Engineer: The target is a DUF2087 domain-containing protein.

Target sequence: MNADQLCGLLAEPSRLRVYAAVVLGAATPEQVAAGTGLDAAVVTKALQRLMKGDLVSATAADGLRADEQAFKDAVRSGRPEREPLSADPERDAVLRSFIRDGRLTHFPTVPAKYRTVLEYLAESFEPDVGYPEAEVNRMLNSWHDDHAALRRGLVDHGLLTRDEGVYRRAS

Starting nanobody sequence: EVQLVESGGGLVQPGGSLRLSCAASGGTFDYFLSGWFRQAPGKEREFVAAILLIFGSTAYADSVKGRFTISADNSKNTAYLQMNSLKPEDTAVYYCAKKSLGSPPDWGQGTLVTVSS

The predicted pose of the binder on its target:
Amino acid sequence: MNADQLCGLLAEPSRLRVYAAVVLGAATPEQVAAGTGLDAAVVTKALQRLMKGDLVSATAADGLRADEQAFKDAVRSGRPEREPLSADPERDAVLRSFIRDGRLTHFPTVPAKYRTVLEYLAESFEPDVGYPEAEVNRMLNSWHDDHAALRRGLVDHGLLTRDEGVYRRAS
Amino acid sequence: EVQLVESGGGLVQPGGSLRLSCAASGGTFDYFLSGWFRQAPGKEREFVAAILLIFGSTAYADSVKGRFTISADNSKNTAYLQMNSLKPEDTAVYYCAKKSLGSPPDWGQGTLVTVSS
């Protein structure tokens, strides 16, 4: 189960209330109803959905149990996977190879991939705004420590223009 | 030894506000769920609010929705319950609970909230 599926199952408030009760020690539907204040029918429906999603299980020996493995998996997989960097899947795949947690991990060596990364970085600049070099450096430094290389790359690829110390997005 | 320390309870007039805090101490914590429950005299413990810390998803009992807000500051291992527009029927002992992966839930000792004119 991925993080979106997990979030979707628990975004419904009655399911979150029921799940929290089981996590915190309720072992029977009656204990869940007592702990949540929900009607038995609501509890039953929520438990069925949570069990179908593998967040809750039941055994004769232990009663209801909350599955915690989905949360371990979601944390280890990382949150960035849920926000694509581009609507185009091929472009998104390239960007995700070089950008993690809002930073460039390394410079692409294939020219077409490097241009794709630079085009994405250029989107950080507002059209029709002039930026002094110090501001461009600060903005690019949020992406990578070698902001000078990024700035040169953006100008060399025609993505930023420079005129008398002022940088503008070439659109 | 992990301890949950609740604070912020007390006596307040109807329409007033209180903010409950639940801080964890005495260990390393990676809680994924925090919740508040309450128990009035002669009644069973009932759910008040929960927050799923990974996603920020929240749930509330119908009786407190729109008046109470649960929040968390993970850097301080602290959960909060902001209680506004308090009513006499909110009078109860409020219990905090927190759950980390692979461990039993931790419970606080409770803090008394009394809403009386």

Analyst: All structures and effects on binding here are computed predictions, with nothing measured.

Engineer: Numbering sequentially along each chain, the first binder mutation is F32M in CDR1, where phenylalanine rests against the target's V23, E68 and F71. What happens?

Analyst: The design ranks about the same, so F32 stays. The pose shifts, and methionine touches the target's Y19 and F71, perhaps trading one set of contacts for a comparable one.

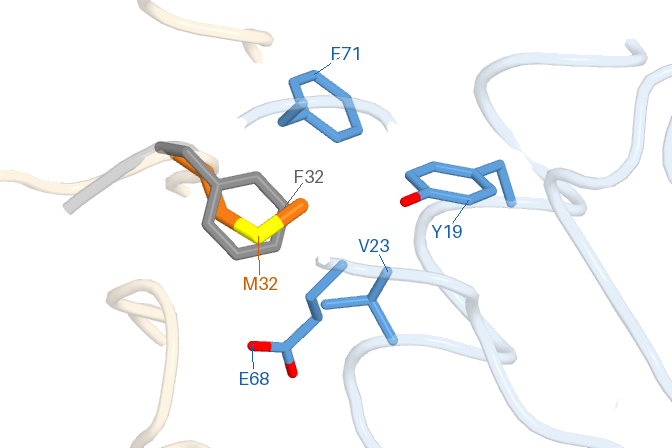
F32M is shown near target Y19, V23, E68 and F71, with the old side chain gray, the new one orange and target residues blue. Throughout, dashed lines are the polar contacts of just the one model drawn; the text counts only contacts that most of the models share.

Engineer: In CDR2, F55 lies against the target's L6 and C7. What about F55L?

Analyst: Predicted binding is essentially unchanged, and the mutation is not kept. In a shifted pose, leucine retains C7 but leaves L6, suggesting that a smaller hydrophobic group can suffice here.

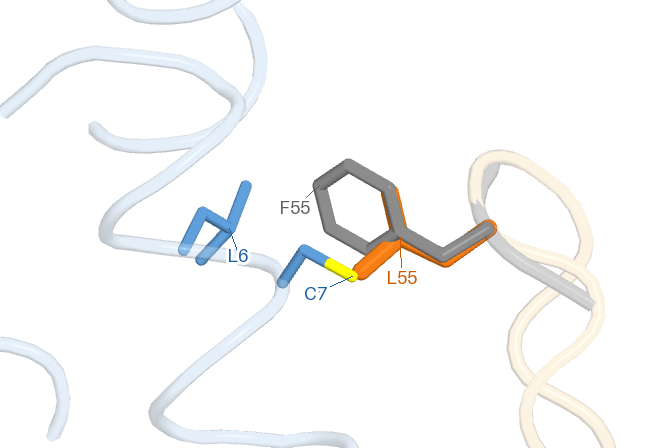
F55L is shown beside target L6 and C7.

Engineer: Its neighbor I54 contacts the target's F71. How does I54S fare?

Analyst: It ranks level with the starting design, which remains the best so far. Serine only grazes the target's A74 and V75, while the binder's F55 picks up F71, which may compensate.

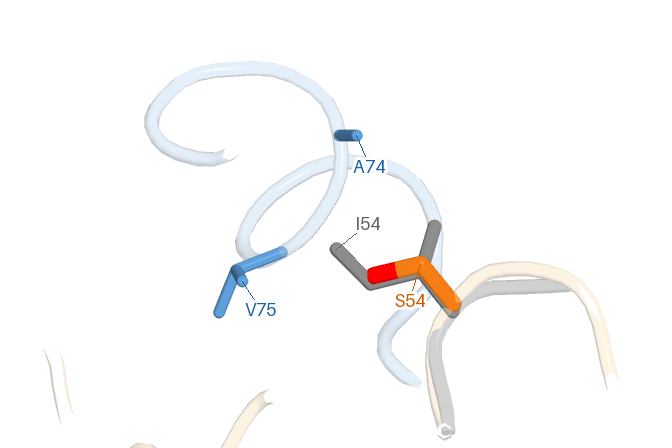
I54S is shown with target A74 and V75.

Engineer: In CDR3, K99 touches the target's V23 and forms a salt bridge with E68, while L101 meets the target's K72. What do K99M and L101W do together?

Analyst: The design is predicted to bind worse, and both are dropped. No reliable pose emerges. Methionine cannot form the salt bridge and tryptophan adds bulk, but this pair cannot separate the two effects.

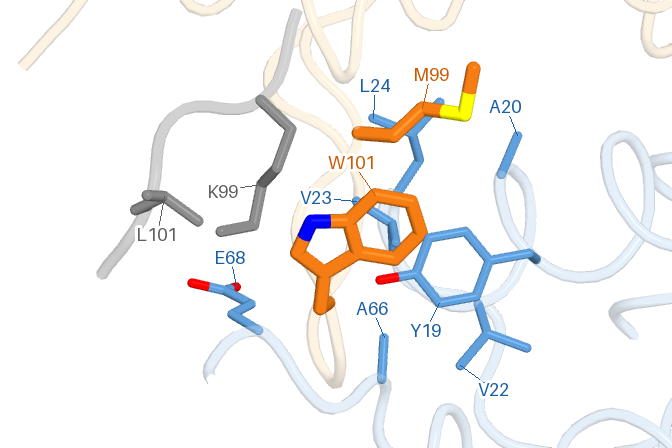
K99M and L101W are laid onto the earlier pose, near target residues including Y19, V23, L24 and E68.

Engineer: Back at the binder's F32, against target V23, E68 and F71, what does F32Y do?

Analyst: It ranks higher and becomes the best design so far. Tyrosine keeps its ring against E68 and F71 and adds a hydrogen bond to E68. Elsewhere, binder W107 gains target L24, and binder F47 loses target T36. A hydroxyl plausibly suits the nearby carboxylate, though that bond need not explain the whole gain.

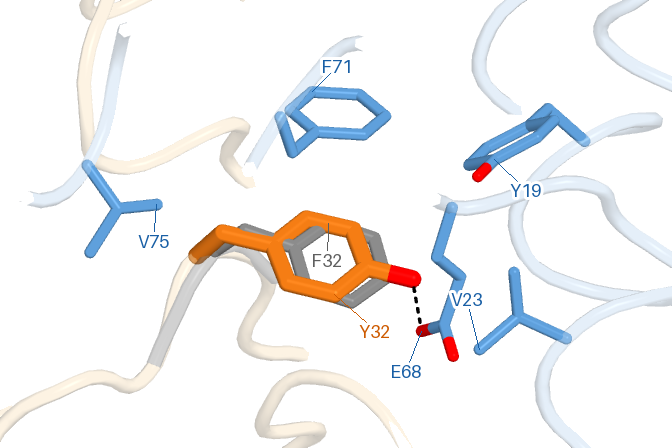
F32Y is shown among target Y19, V23, E68, F71 and V75.

Engineer: With Y32 carried forward, what about A59V? This CDR2 alanine sits against the target's P13, L16 and R17.

Analyst: The design is expected to be a far weaker binder, so A59 stays. It cannot be placed on the target with confidence. Alanine's methyl probably fills the space against this helix, leaving no room for a branched side chain.

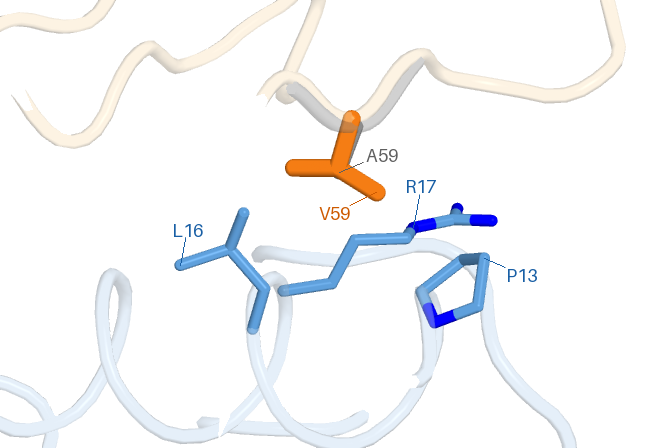
A59V is shown with target P13, L16 and R17.

Engineer: Next to it, T58 only brushes the target's P13 and L16. What does T58K bring?

Analyst: It is predicted to bind better, and K58 joins Y32. Lysine still only brushes the same residues, but the pose shifts and binder Y32 gains a hydrogen bond to target Y19. The benefit may be indirect, since lysine's own contacts do not explain it.

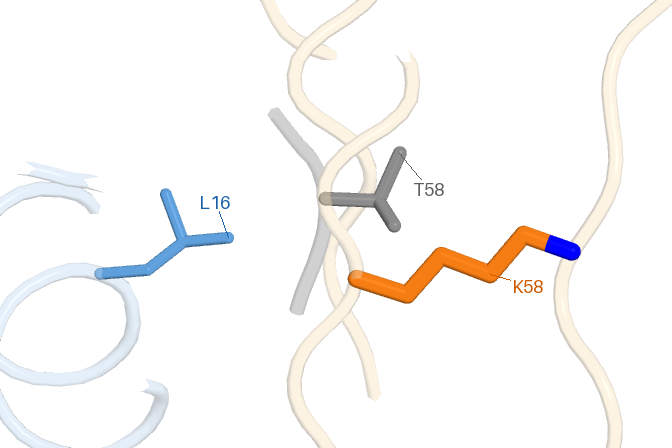
T58K is shown beside target L16.

Engineer: What about G27S with K99T? G27 in CDR1 has no lasting target contact, while K99 touches target V23 and pairs with E68.

Analyst: The design ranks far lower, and neither mutation is kept. Serine makes no steady contact either, and threonine retains V23 without the salt bridge. Binder Y32 also loses its bond to target Y19, and binder L52 loses target L16. The missing charge is a likely cause, though G27S could contribute.

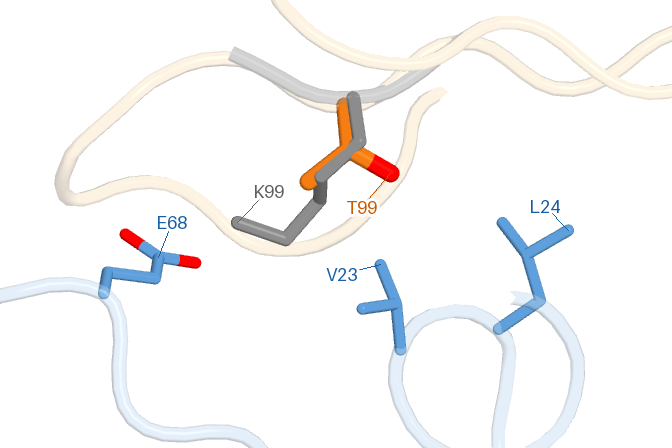
K99T is shown with target V23, L24 and E68.

Engineer: In the best design so far, L101 lies against the target's E68, F71 and K72. How does L101V do?

Analyst: A stronger binder is expected, so V101 is carried forward. Valine touches E68 and F71 in a shifted pose. Binder I54 gains target V75, while the bond from binder Y32 to target Y19 disappears, so that bond seems dispensable. The shorter side chain may let CDR3 settle more comfortably against the helix.

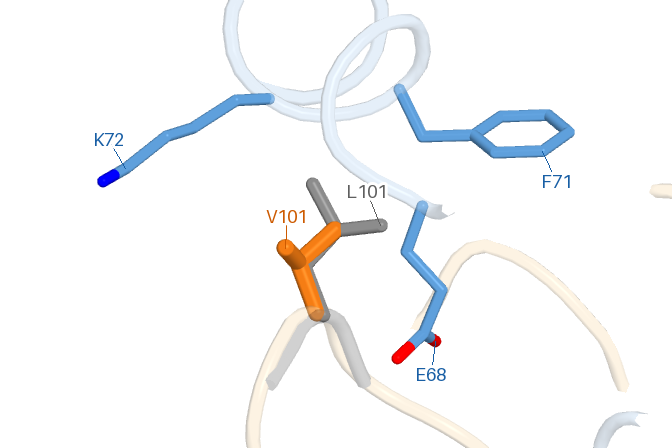
L101V is shown against target E68, F71 and K72.

Engineer: In CDR2, L52 contacts the target's L10 and F71, and S57 skims its L10, A11 and L16. What follows from L52I with S57L?

Analyst: The pair ranks higher and gives the best design so far. Isoleucine keeps L10 and F71 and adds L16, while leucine nestles against the target's C7, L10 and A11. The pose shifts, and binder I54 loses target V75. Fuller coverage of this nonpolar patch probably helps, but neither mutation can be credited alone.

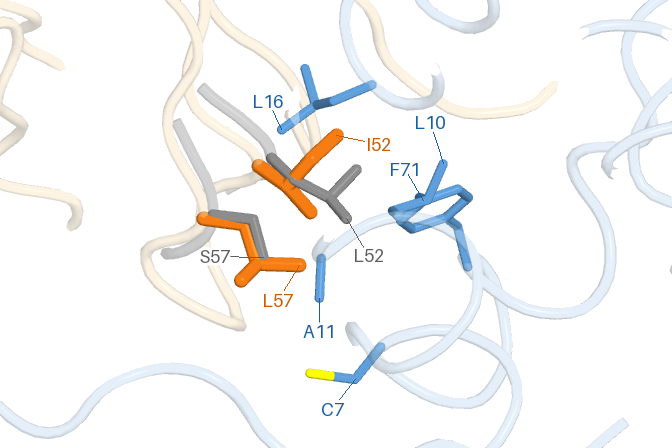
L52I and S57L are shown with target C7, L10, A11, L16 and F71.

Engineer: L53, also in CDR2, has no consistent contact with the target. Does L53M matter?

Analyst: The ranking hardly moves, so L53 stays. Methionine finds no steady partner either. Binder I54 regains target V75, and binder F47 loses its backbone hydrogen bond with target G35, changes that may offset each other.

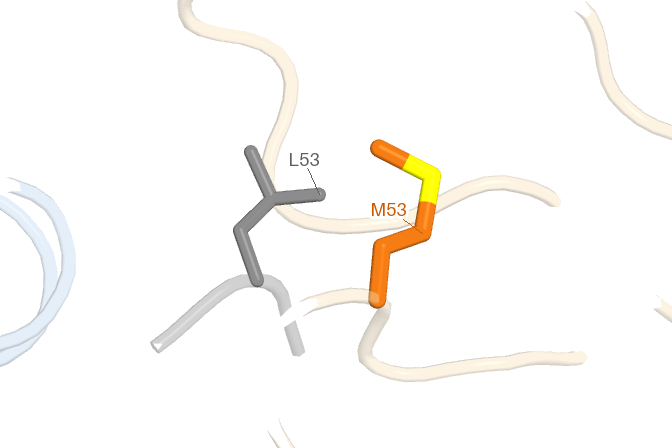
L53M is shown with no target residue close enough to draw.

Engineer: What about K99M alone, replacing the lysine that meets target V23 and E68?

Analyst: It is predicted to bind far worse and is discarded. There is no trustworthy pose to inspect. Methionine has much of lysine's length but no charge, which points to the salt bridge with E68 as the important feature. That fits both earlier designs that replace K99.

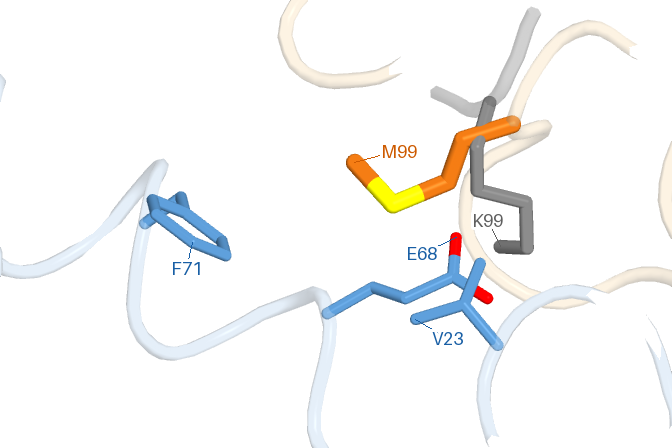
K99M is shown near target V23, E68 and F71.

Engineer: The binder's Y32 hydrogen-bonds to target E68 and rests on E68 and F71. What does Y32L do?

Analyst: It ranks lower, so tyrosine remains. Leucine keeps only F71. Losing the E68 interactions may contribute, as may the way leucine's shape fits the site.

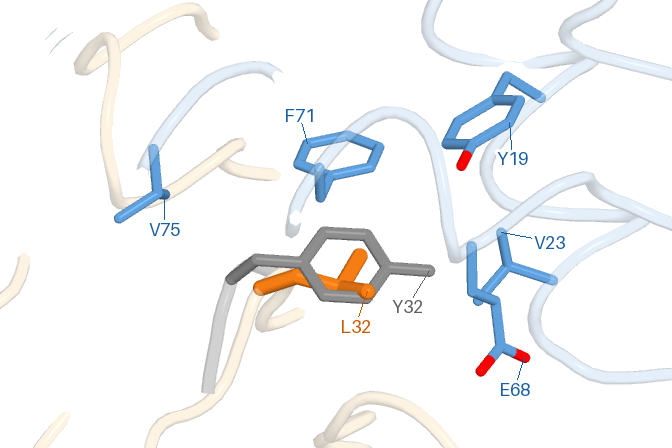
Y32L is shown among target Y19, V23, E68, F71 and V75.

Engineer: L53R puts a charge where the binder's leucine has no steady target contact. What is the result?

Analyst: Predicted binding is about the same, and the mutation is not adopted. The pose shifts, but arginine makes no lasting contact. As with methionine, the position seems tolerant because it contributes little to the interface.

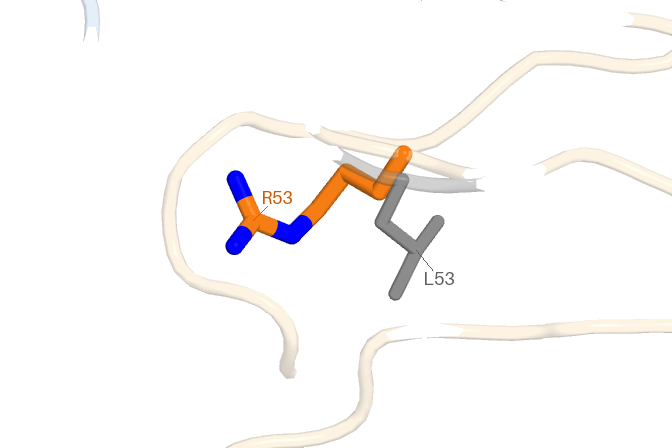
L53R is shown without target residues, as none is near enough.

Engineer: The binder's L57 sits on target C7, L10 and A11. How about L57F?

Analyst: This design is expected to be a much weaker binder, so L57 stays. Phenylalanine touches the same residues in a shifted pose, so the contacts alone do not explain the drop. The larger, rigid ring may fit this surface poorly.

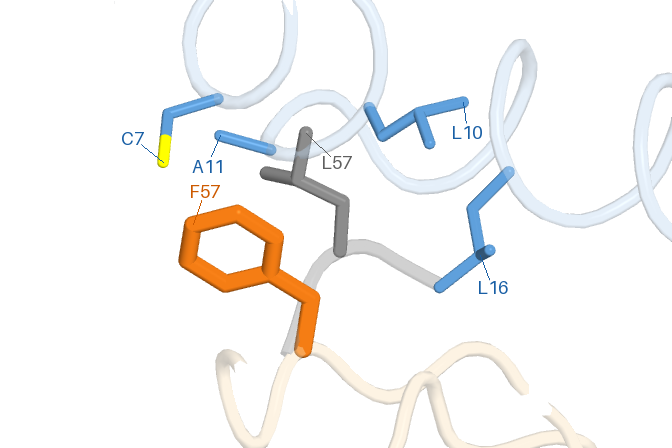
L57F is shown beside target C7, L10, A11 and L16.

Engineer: And Y32I, replacing the tyrosine that bonds to target E68 and leans on E68 and F71?

Analyst: It ranks about even with the best design so far, which keeps Y32. Isoleucine touches only F71, while binder L33 gains target L24 and binder F47 loses its backbone bond with target G35. Both isoleucine and leucine give up E68, so that loss cannot by itself explain leucine's lower rank. Shape and compensating contacts probably matter too.

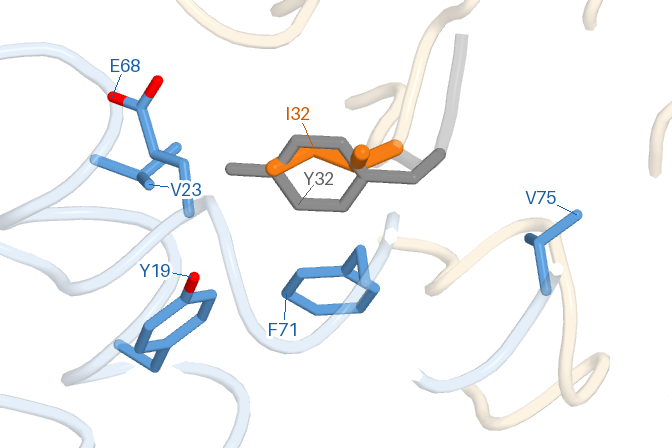
Y32I is shown with target Y19, V23, E68, F71 and V75.

Engineer: The binder's I54 now rests against target A74. What happens with I54W?

Analyst: It is predicted to bind worse, and I54 is retained. Tryptophan reaches the target's F71, V75 and R79, but touching more does not ensure a better fit. Since serine is tolerated in the starting design, excess bulk is a plausible problem.

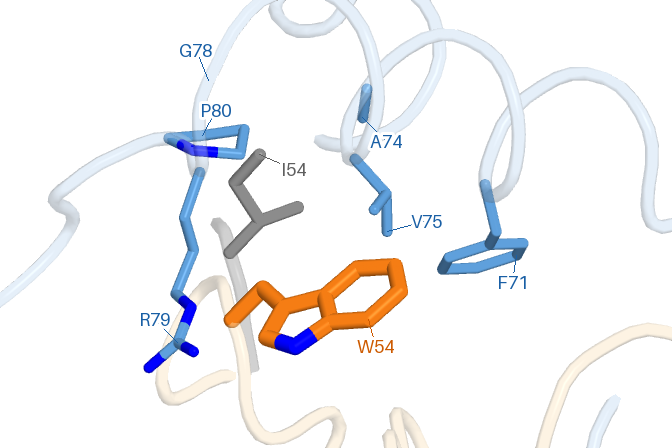
I54W is shown near target residues including F71, A74, V75 and R79.

Engineer: What about L57P with A59P? L57 covers target C7, L10 and A11, and A59 meets target P13, L16 and R17.

Analyst: The design ranks far lower, and both mutations are rejected. Its pose is too uncertain to describe. Proline restricts the backbone and removes an amide hydrogen, so either mutation could distort this stretch of CDR2.

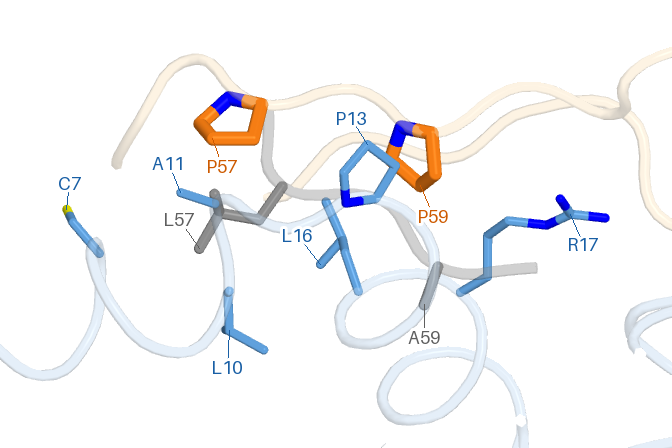
L57P and A59P are shown with target C7, L10, A11, P13, L16 and R17.

Engineer: Which design is best overall?

Analyst: The one carrying F32Y, L52I, S57L, T58K and L101V, which is predicted to bind far better than the start and has a confidently modelled interface.

Final sequence: EVQLVESGGGLVQPGGSLRLSCAASGGTFDYYLSGWFRQAPGKEREFVAAIILIFGLKAYADSVKGRFTISADNSKNTAYLQMNSLKPEDTAVYYCAKKSVGSPPDWGQGTLVTVSS

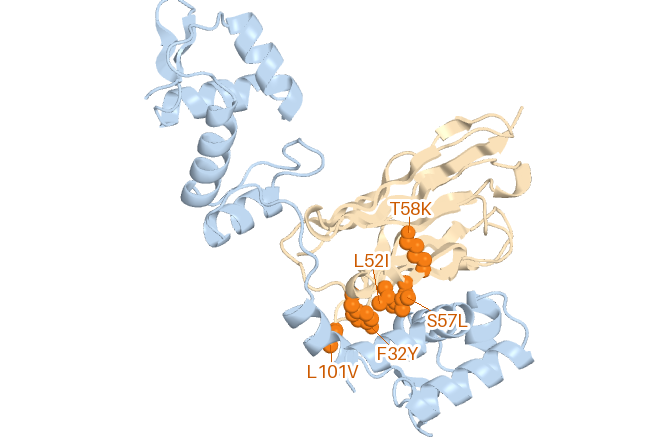
The final complex is shown with the target pale blue, the binder pale orange and the side chains that differ from the start as orange spheres.

Engineer: What does this target want from a binder?

Analyst: The predictions favor closely fitted nonpolar side chains against its helices, supported by charge pairs. Target E68 takes a salt bridge from binder K99 and hydrogen bonds from Y32 and the G102 backbone. Lysine is favored at 99, tyrosine or isoleucine at 32, and compact valine at 101.

In CDR2, they favor I52 and L57 together around target L10, a small alanine at 59, and lysine at 58 for unclear reasons. Position 53 is tolerant. Binder F37, A97, P105 and W107 surround target L24, while binder D30 and D62 pair with target R79 and R17 respectively, though no mutation tests these positions.

The predictions argue against removing the charge at 99, leucine at 32, valine at 59, tryptophan at 54, phenylalanine at 57, and prolines together at 57 and 59.